# Mutations in a minibinder against a maltose O-acetyltransferase domain protein

The target was a maltose O-acetyltransferase domain protein from Selenomonadaceae.

Target sequence: MKMDRSVFIYMGVYLYPPTFHGISIGKNTAINRNVILDWRDDVYIGNNVNISAEAAIYTGGHRINSTDFAYYSAPVRIEDRVWIGTRAMIMPGVTIGEGAVILPGAVVTQSVPPFSLVGGVPGKVIGTRQKDLTYDLTYRGWFL

Starting minibinder sequence: EFSPQAADILLQMFDKFLSYKSKKELKKALKEALKKAKKSGLSDKEKREIKQFAKDLLEEVENQ

Predicted starting complex, target first:
């Protein structure tokens, strides 16, 4: 497990046992209360990410249509400056592109482009953020 | 399903969150976004999502 000292993890964060390898959490990232982090495969969380309360990151599951109900795992990547809303769910194998905003309660089953706004069940791109050229180092609490 | 109007309100809320200069300014901007949503003929689901997003942004500010 690799985690910067500036990472802030709130009470009640559930780490899905029994494995602990393959997780990386970048600088100034906040993981709020009661978040589930499923480490059955690699989890990468970048810098300046916010994961709101009761959200869940899943890297494992079972294949329903396999002959043996086979367990599978696939990594999850959450790039820099992503916002994941309250009770949102990120499914195995998903990459959330830099600067994306996942609305509360969204269930993200497919990778999300950078700077997109995603909502609903299943999650759909419903808008695109304007990349602000003056954004990069304006110090606000969220980025610090 | 989210309408373009709802998406626009949500994007403006997030842009304000990234640019506010005081908690008071942000709270005022979020209240105005909620008022706009109420008047815009959005579905009850869309209004609830906008309200929850405002709550999420305010909670992050309180953690600073």
């Amino acid at each position: 497990m690799k985690m910067d000292r500036s990472v802030f993890i709130y009470m009640g964060v559930y780490l899905y046992p029994p494995t602990f390898h393959g997780i990386s959490i970048g600088k100034n990232t906040a993981i709020n209360r009661n978040v589930i982090l499923d480490w059955r495969d690699d989890v990468y969380i970048g810098n300046n990410v916010n994961i709101s309360a009761e959200a869940a990151i899943y890297t494992g599951g079972h294949r329903i249509n396999s002959t043996d109900f086979a367990y599978y795992s696939a990594p999850v990547r959450i790039e820099d400056r992503v916002w994941i809303g309250t009770r949102a769910m990120i499914m195995p194998g998903v990459t959330i592109g830099e600067g994306a905003v996942i609305l509360p309660g969204a269930v993200v089953t497919q990778s999300v482009p950078p700077f997109s706004l995603v909502g609903g069940v299943p999650g759909k791109v419903i808008g695109t953020r304007q990349k602000d050229l003056t954004y990069d180092l304006t110090y606000r609490g969220w980025f610090l | 399903e989210f309408s373009p109007q709802a998406a626009d309100i949500l994007l403006q809320m997030f842009d304000k969150f990234l640019s506010y200069k005081s908690k008071k300014e942000l709270k005022k901007a979020l209240k105005e976004a909620l008022k706009k949503a109420k008047k815009s003929g959005l579905s009850d689901k869309e209004k609830r999502e906008i309200k929850q997003f405002a709550k999420d942004l305010l909670e992050e500010v309180e953690n600073q």

All structures and effects on binding were computed predictions, not measurements.

## 1. Ala7Phe

Introduced into the binder, Ala7Phe gave a predicted affinity far below that of the starting design, which remained the incumbent. In helix 1, Ala7 had rested against Ile126 of the target. With phenylalanine there, the binder could not be placed reliably, so no new contacts could be assigned. The ring may have been too large for a space that suited a methyl group.

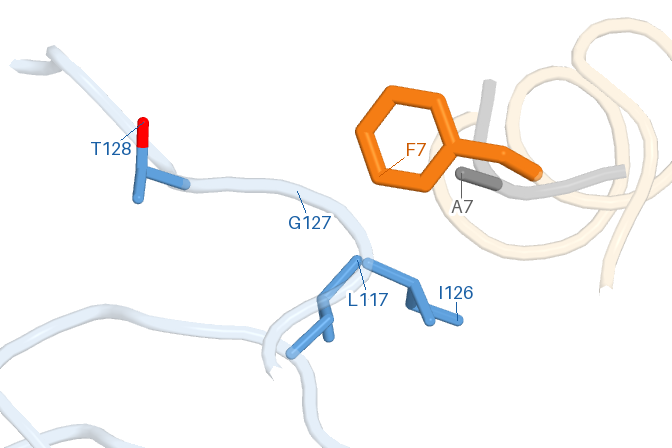
Close-up of Ala7Phe, with the old side chain in gray, the new one in orange, and target residues Leu117, Ile126, Gly127 and Thr128 in blue. In every panel, a dashed line is a polar contact in that particular model; the text counts only contacts that most of the models share.

## 2. Glu49Met

Carrying Glu49Met, the modeled complex appeared far more stable than the incumbent's. The glutamate, in helix 3, had only grazed the target's Pro104, whereas methionine lay against both that proline and Leu103. A flexible, nonpolar side chain probably covered this hydrophobic patch without the cost of stripping water from a carboxylate. The candidate became the incumbent.

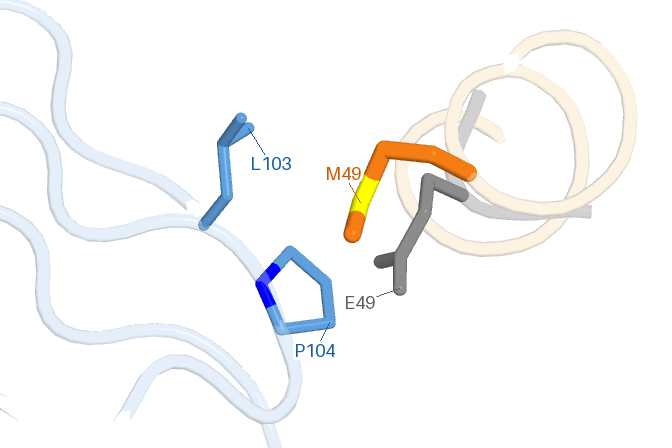
Glu49Met beside target residues Leu103 and Pro104.

## 3. Phe53Leu

For Phe53Leu, binding was expected to fall, and the mutation was not retained. From helix 3, Phe53 had spanned the target's Val101, Leu103 and Pro104, but leucine made only marginal contact with Leu103. Hydrophobic character alone seemed insufficient here, presumably because the smaller side chain lacked the reach and broad face of the ring.

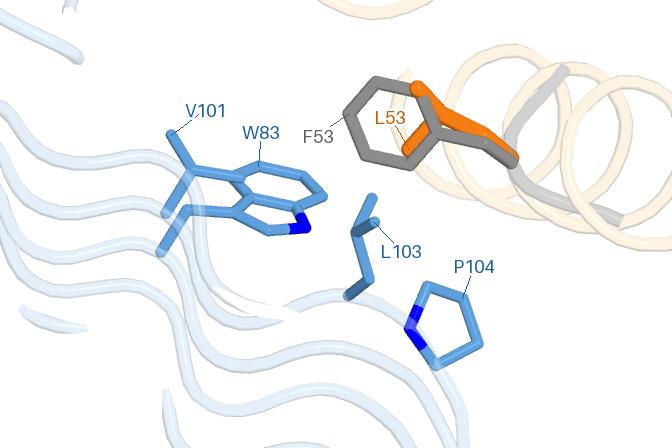
Phe53Leu with Trp83, Val101, Leu103 and Pro104 of the target.

## 4. Phe14Trp/Leu18Phe

Variant Phe14Trp/Leu18Phe behaved in the prediction as a severely compromised binder and was set aside. In helix 1, Phe14 had sat among the target's Trp83, Val101 and Arg129. Tryptophan kept Val101 but left Trp83, lying instead along target segments Phe115 to Leu117 and Gly127 to Arg129. Binder residue 18 exchanged its contact with target Tyr135 and its backbone hydrogen bond to Arg140 for contact with Val101.

Elsewhere, the binder's Ala7 lost target Ile126, its Leu11 lost Thr128 and Arg129, and its Gln52 gained Thr86. The added bulk may have displaced helix 1, although the effects of the two mutations could not be separated.

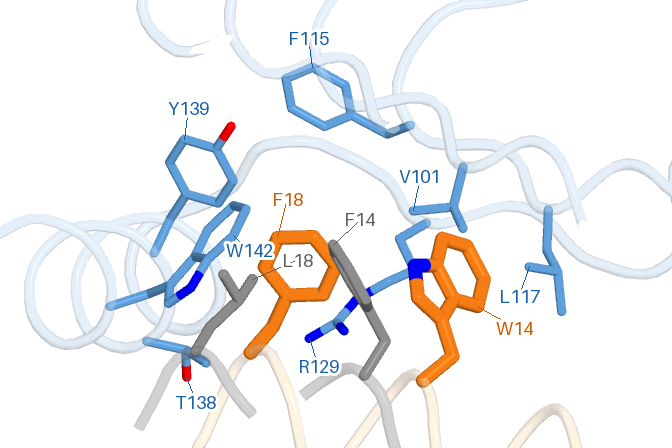
Phe14Trp/Leu18Phe among target residues including Val101, Phe115, Leu117 and Arg129.

## 5. Phe53Met

The mutation modeled in this case was Phe53Met, and it appeared to impair binding. Methionine merely brushed the target's Val101, Leu103 and Pro104, which the ring had engaged firmly. A new contact between binder Leu18 and target Phe143 evidently did not compensate. A slender, flexible chain was probably a poor substitute for a rigid aromatic surface, and the incumbent stood.

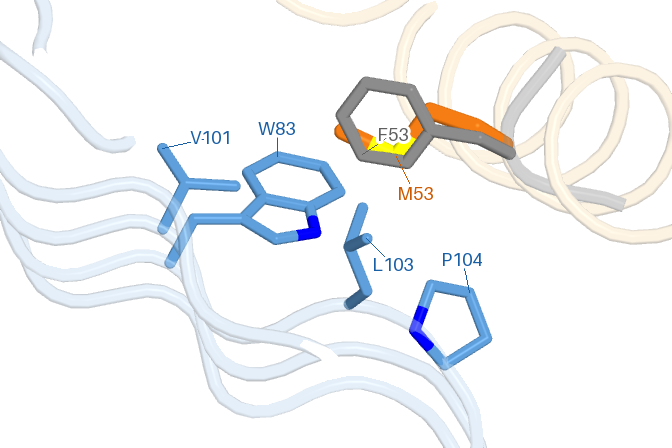
Phe53Met near target residues Trp83, Val101, Leu103 and Pro104.

## 6. Leu18Glu

As for Leu18Glu, the binder ended up with better predicted binding. Leu18, in helix 1, had contacted the target's Tyr135 and made a backbone hydrogen bond to Arg140. Glutamate replaced these interactions with salt bridges to the target's Arg81 and Arg129, suggesting that this position, within reach of basic side chains, was better served by a negative charge. The mutation joined Glu49Met in the incumbent.

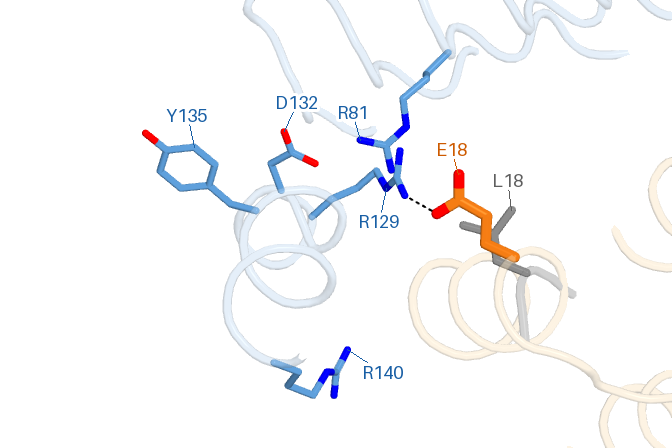
Leu18Glu with target residues Arg81, Arg129, Asp132, Tyr135 and Arg140.

## 7. Glu60Asp

Introduced into helix 3, Glu60Asp left the predicted affinity about the same. Glutamate had hydrogen-bonded to the target's Asn50 and leaned against Trp83; aspartate, shorter by a methylene group, kept only the tryptophan contact. The hydrogen bond thus seemed to contribute little in this setting. The incumbent was unchanged.

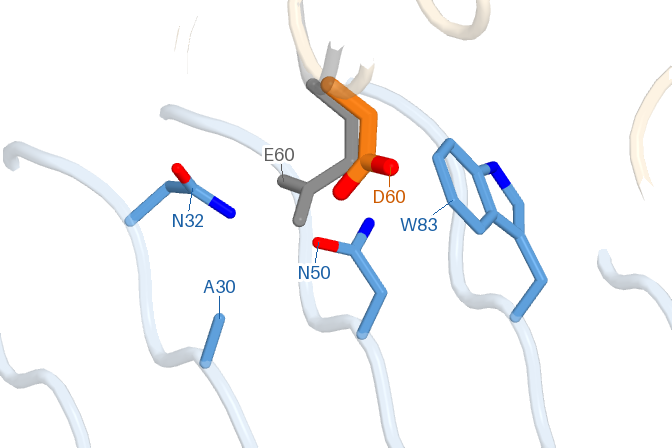
Glu60Asp alongside Ala30, Asn32, Asn50 and Trp83 of the target.

## 8. Phe53Met/Glu60Asp

Carrying Phe53Met/Glu60Asp, the complex was computed to be less stable than the incumbent's, and the pair was not adopted. In place of the ring's close packing, Met53 made only glancing contact with the target's Trp83, Val101, Leu103 and Pro104. Asp60 preserved the hydrogen bond to target Asn50 and the contact with Trp83, while binder Asn63 lost its hydrogen bond to target Asn32. Since Glu60Asp alone had been neutral, the methionine was the likelier cause.

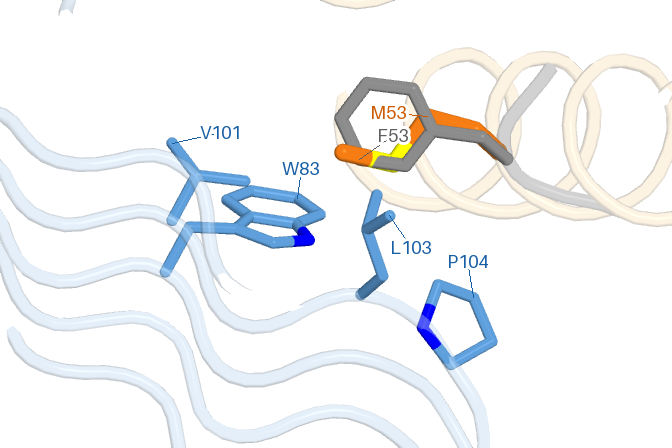
The Phe53Met mutation of this candidate, with target residues Trp83, Val101, Leu103 and Pro104.

## 9. Phe53Met

For Phe53Met alone, now in an incumbent containing Glu18, the model expected binding to fall sharply. Methionine again skimmed the target's Trp83, Val101, Leu103 and Pro104, and the hydrogen bond from binder Asn63 to target Asn32 again disappeared. The result reinforced the inference that the ring mattered, though the contacts did not explain why the penalty exceeded those of candidates 5 and 8. Phe53 was kept.

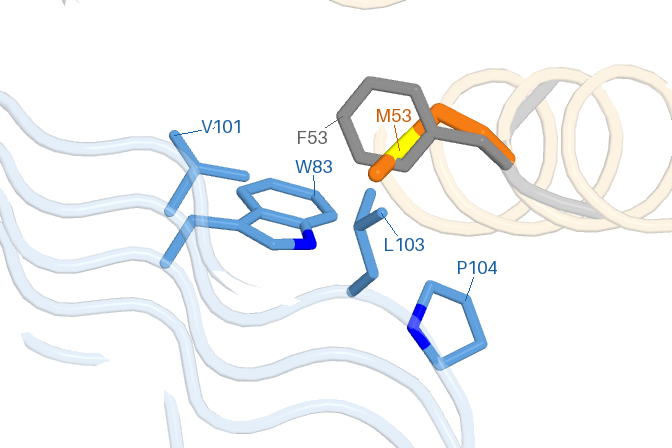
Phe53Met shown against the target's Trp83, Val101, Leu103 and Pro104.

## 10. Asp56Ser/Glu60Asp

Variant Asp56Ser/Glu60Asp was predicted to be an improved binder, and both helix 3 mutations entered the incumbent. Ser56 retained the aspartate's hydrogen bonds to the backbone and side chain of target Thr86 and added contact with Trp83. Where Glu60 had bonded to target Asn50 and rested on Trp83, Asp60 hydrogen-bonded to Asn50, Ser52 and Trp83 and sat closely against Ser52.

The binder's Phe53 also reached target Trp83, and its Asn63 gained a backbone hydrogen bond to Tyr10. Meanwhile, binder residues Phe2, Ala7 and Met49 lost contact with target Gly119, Ile126 and Pro104, respectively. Because Glu60Asp alone had changed little, the gain probably required the serine, either by itself or in combination. A small, neutral residue may have let the helix settle closer to the target's Trp83.

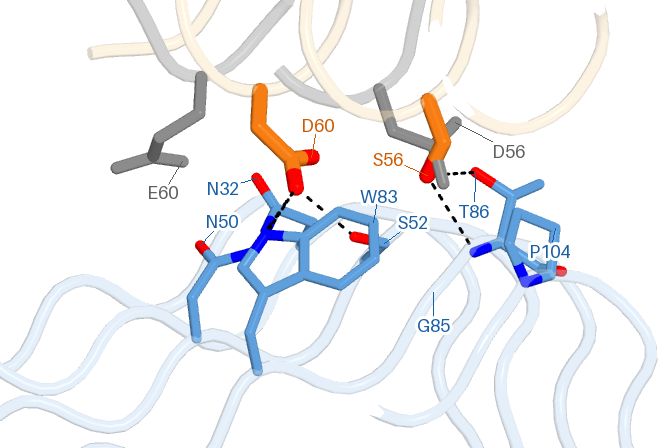
Asp56Ser/Glu60Asp with target residues including Asn50, Ser52, Trp83 and Thr86.

## 11. Leu10Gly/Phe14Ile

Modeled here was Leu10Gly/Phe14Ile, which appeared to impair binding greatly and was discarded. In the incumbent, Leu10 had met the target's Leu103 and Leu117, and Phe14 its Trp83, Val101 and Arg129. The candidate yielded no dependable bound arrangement. Glycine removes the side chain and tends to destabilize helices, while isoleucine lacks an aromatic face, so either could have undermined helix 1 as a binding surface.

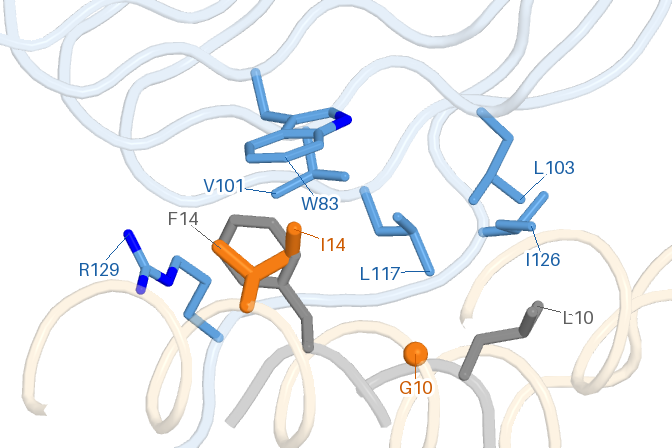
Leu10Gly/Phe14Ile with target residues Trp83, Val101, Leu103, Leu117, Ile126 and Arg129.

## 12. Gly41Asp/Glu59Asp

With Gly41Asp/Glu59Asp, the binder was expected to bind about as well as before, so the incumbent stayed. Residue 41, in a binder loop, made no persistent contact with the target in either form. In helix 3, Asp59 maintained the glutamate's salt bridge to target Arg33, although binder Asn63 lost its hydrogen bond to target Asn32. Either acidic side chain seemed able to serve at position 59.

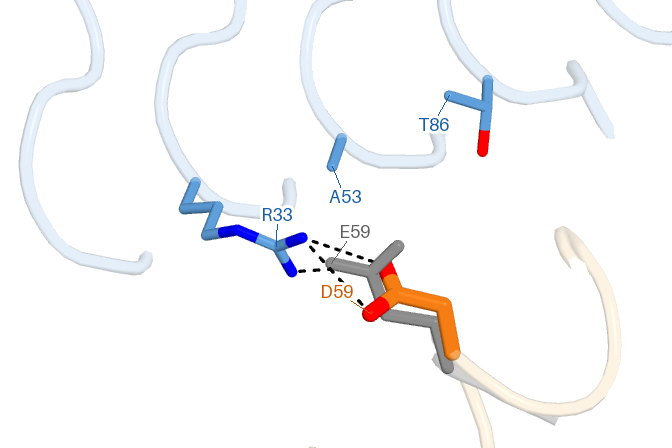
Glu59Asp beside target residues Arg33, Ala53 and Thr86.

## 13. Phe53Leu/Gln64Ile

Introduced together, Phe53Leu/Gln64Ile lowered the predicted affinity, and neither was kept. Leu53 held the ring's contacts with target Trp83, Leu103 and Pro104 but lost Val101. At the binder's C terminus, isoleucine gave up the glutamine's hydrogen bond to target Asn50 and only lightly touched Tyr10. Phe53Leu had been unfavorable in an earlier background and may have been so again; the share due to Gln64Ile remained unknown.

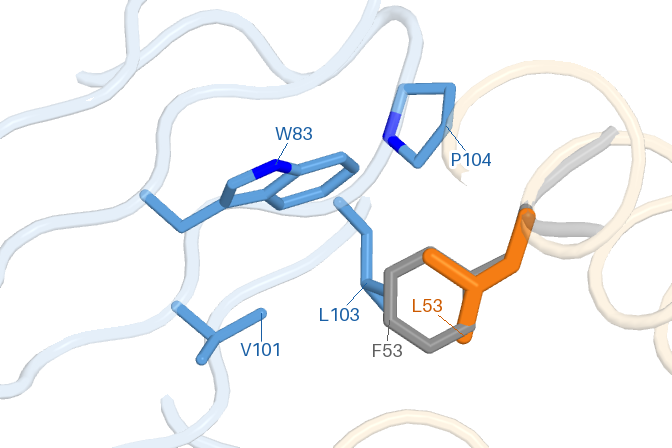
The Phe53Leu mutation of this candidate, with Trp83, Val101, Leu103 and Pro104 of the target.

## 14. Phe2Glu

Carrying Phe2Glu, the predicted complex appeared less stable, and the incumbent was retained. Phe2, in the binder's N-terminal loop, had covered Ile126 on a target strand, whereas glutamate found no lasting partner. A carboxylate offers little to an aliphatic surface, and the result suggested that even this peripheral hydrophobic contact was useful.

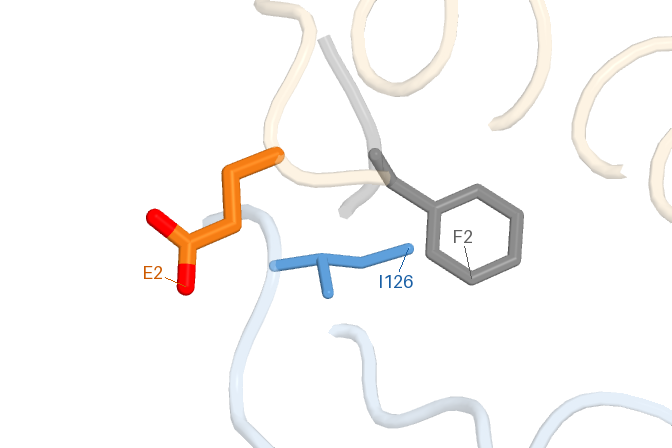
Phe2Glu next to target residue Ile126.

## 15. Met49Val/Ser56Leu

For Met49Val/Ser56Leu, binding was predicted to drop steeply, and the pair was rejected. Valine scarcely reached the target's Leu103, against which methionine had lain. Leu56, whose side chain cannot form hydrogen bonds, lost the serine's bonds to target Thr86 and its contact with Trp83, meeting Ser52 instead.

Further along helix 3, Asp60 lost its hydrogen bond and packing with target Ser52, and Glu59 its salt bridge with target Arg33. New contacts from binder Phe2, Ala7 and Leu11 to target Gly119, Ile126 and Gly127, respectively, did not offset these losses. Leucine may have crowded the polar site while valine uncovered the hydrophobic patch, but neither was tested alone.

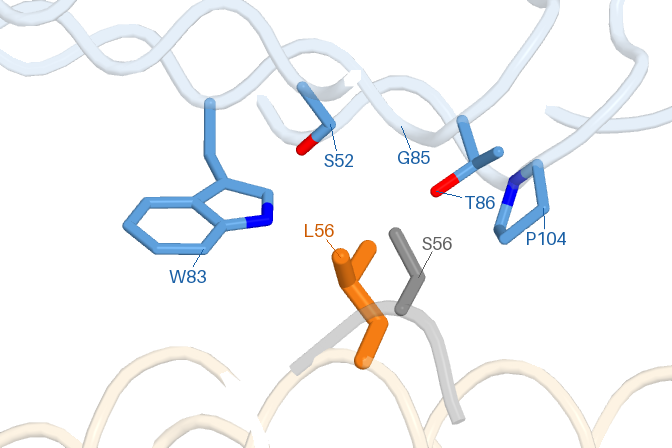
Ser56Leu among target residues Ser52, Trp83, Gly85, Thr86 and Pro104.

## 16. Phe14Ile

Variant Phe14Ile behaved in the model as a much poorer binder and was not carried forward. Phe14 had nestled among the target's Trp83, Val101 and Arg129; with isoleucine, the binder's placement was too uncertain to interpret. This mutation alone was therefore enough to produce a large loss like that of candidate 11. A shorter, β-branched side chain probably could not reproduce the fit of a flat ring.

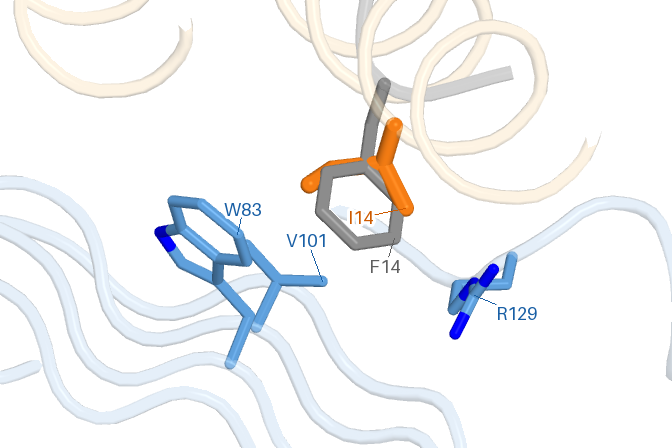
Phe14Ile with target residues Trp83, Val101 and Arg129.

## 17. Leu11Ala/Glu59Pro

The pair modeled in this case was Leu11Ala/Glu59Pro, and it appeared to weaken binding severely, leaving the incumbent in place. Binder Leu11 had contacted the target's Leu117, Thr128 and Arg129, and binder Glu59 had paired with its Arg33. No trustworthy arrangement emerged for the mutant complex. Alanine may have left a cavity, while proline removed a charge and could have distorted helix 3; their separate contributions were unresolved.

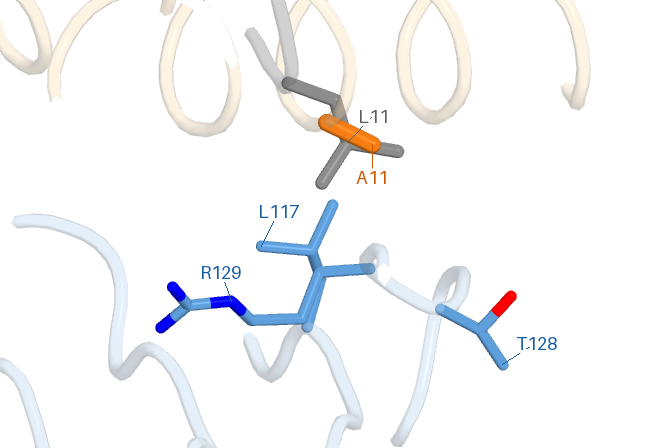
Leu11Ala near target residues Leu117, Thr128 and Arg129.

## The final design and the target's preferences

The best design was candidate 10, which carried Leu18Glu/Glu49Met/Asp56Ser/Glu60Asp. It was predicted to bind far better than the starting design, and its interface was modeled with confidence.

Final sequence: EFSPQAADILLQMFDKFESYKSKKELKKALKEALKKAKKSGLSDKEKRMIKQFAKSLLEDVENQ

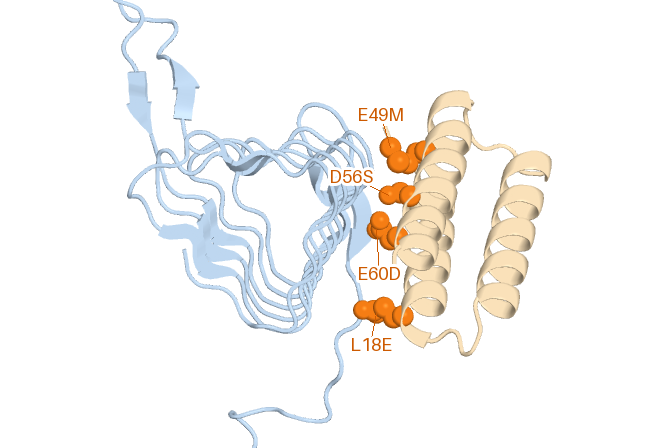
The whole final complex, with the target in pale blue, the binder in pale orange, and side chains that differ from the start as orange spheres.

The predictions favored a hydrophobic center built on phenylalanines at binder positions 14 and 53, both contacting the target's Trp83 and Val101. Around it, methionine at 49 suited target Leu103, and phenylalanine at 2 suited Ile126. The binder's Leu10 and Leu11 covered target Leu117, and its Phe17 and Leu57 adjoined Trp83, although their individual importance was not established.

At the margins, the predictions favored complementary polar groups: glutamate at binder position 18, which paired with target Arg129 in the final complex, and either acidic residue at 59, facing Arg33. They also favored serine at 56, bonded to target Thr86, together with aspartate at 60, bonded to Asn50, Ser52 and Trp83.

They disfavored phenylalanine at binder position 7, glutamate at 2, isoleucine at 14, and leucine or methionine at 53. On the weaker evidence of paired mutations, they also argued against larger aromatic residues at 14 and 18, a shorter residue at 49 with a bulky nonpolar one at 56, and truncation at 11 with proline at 59.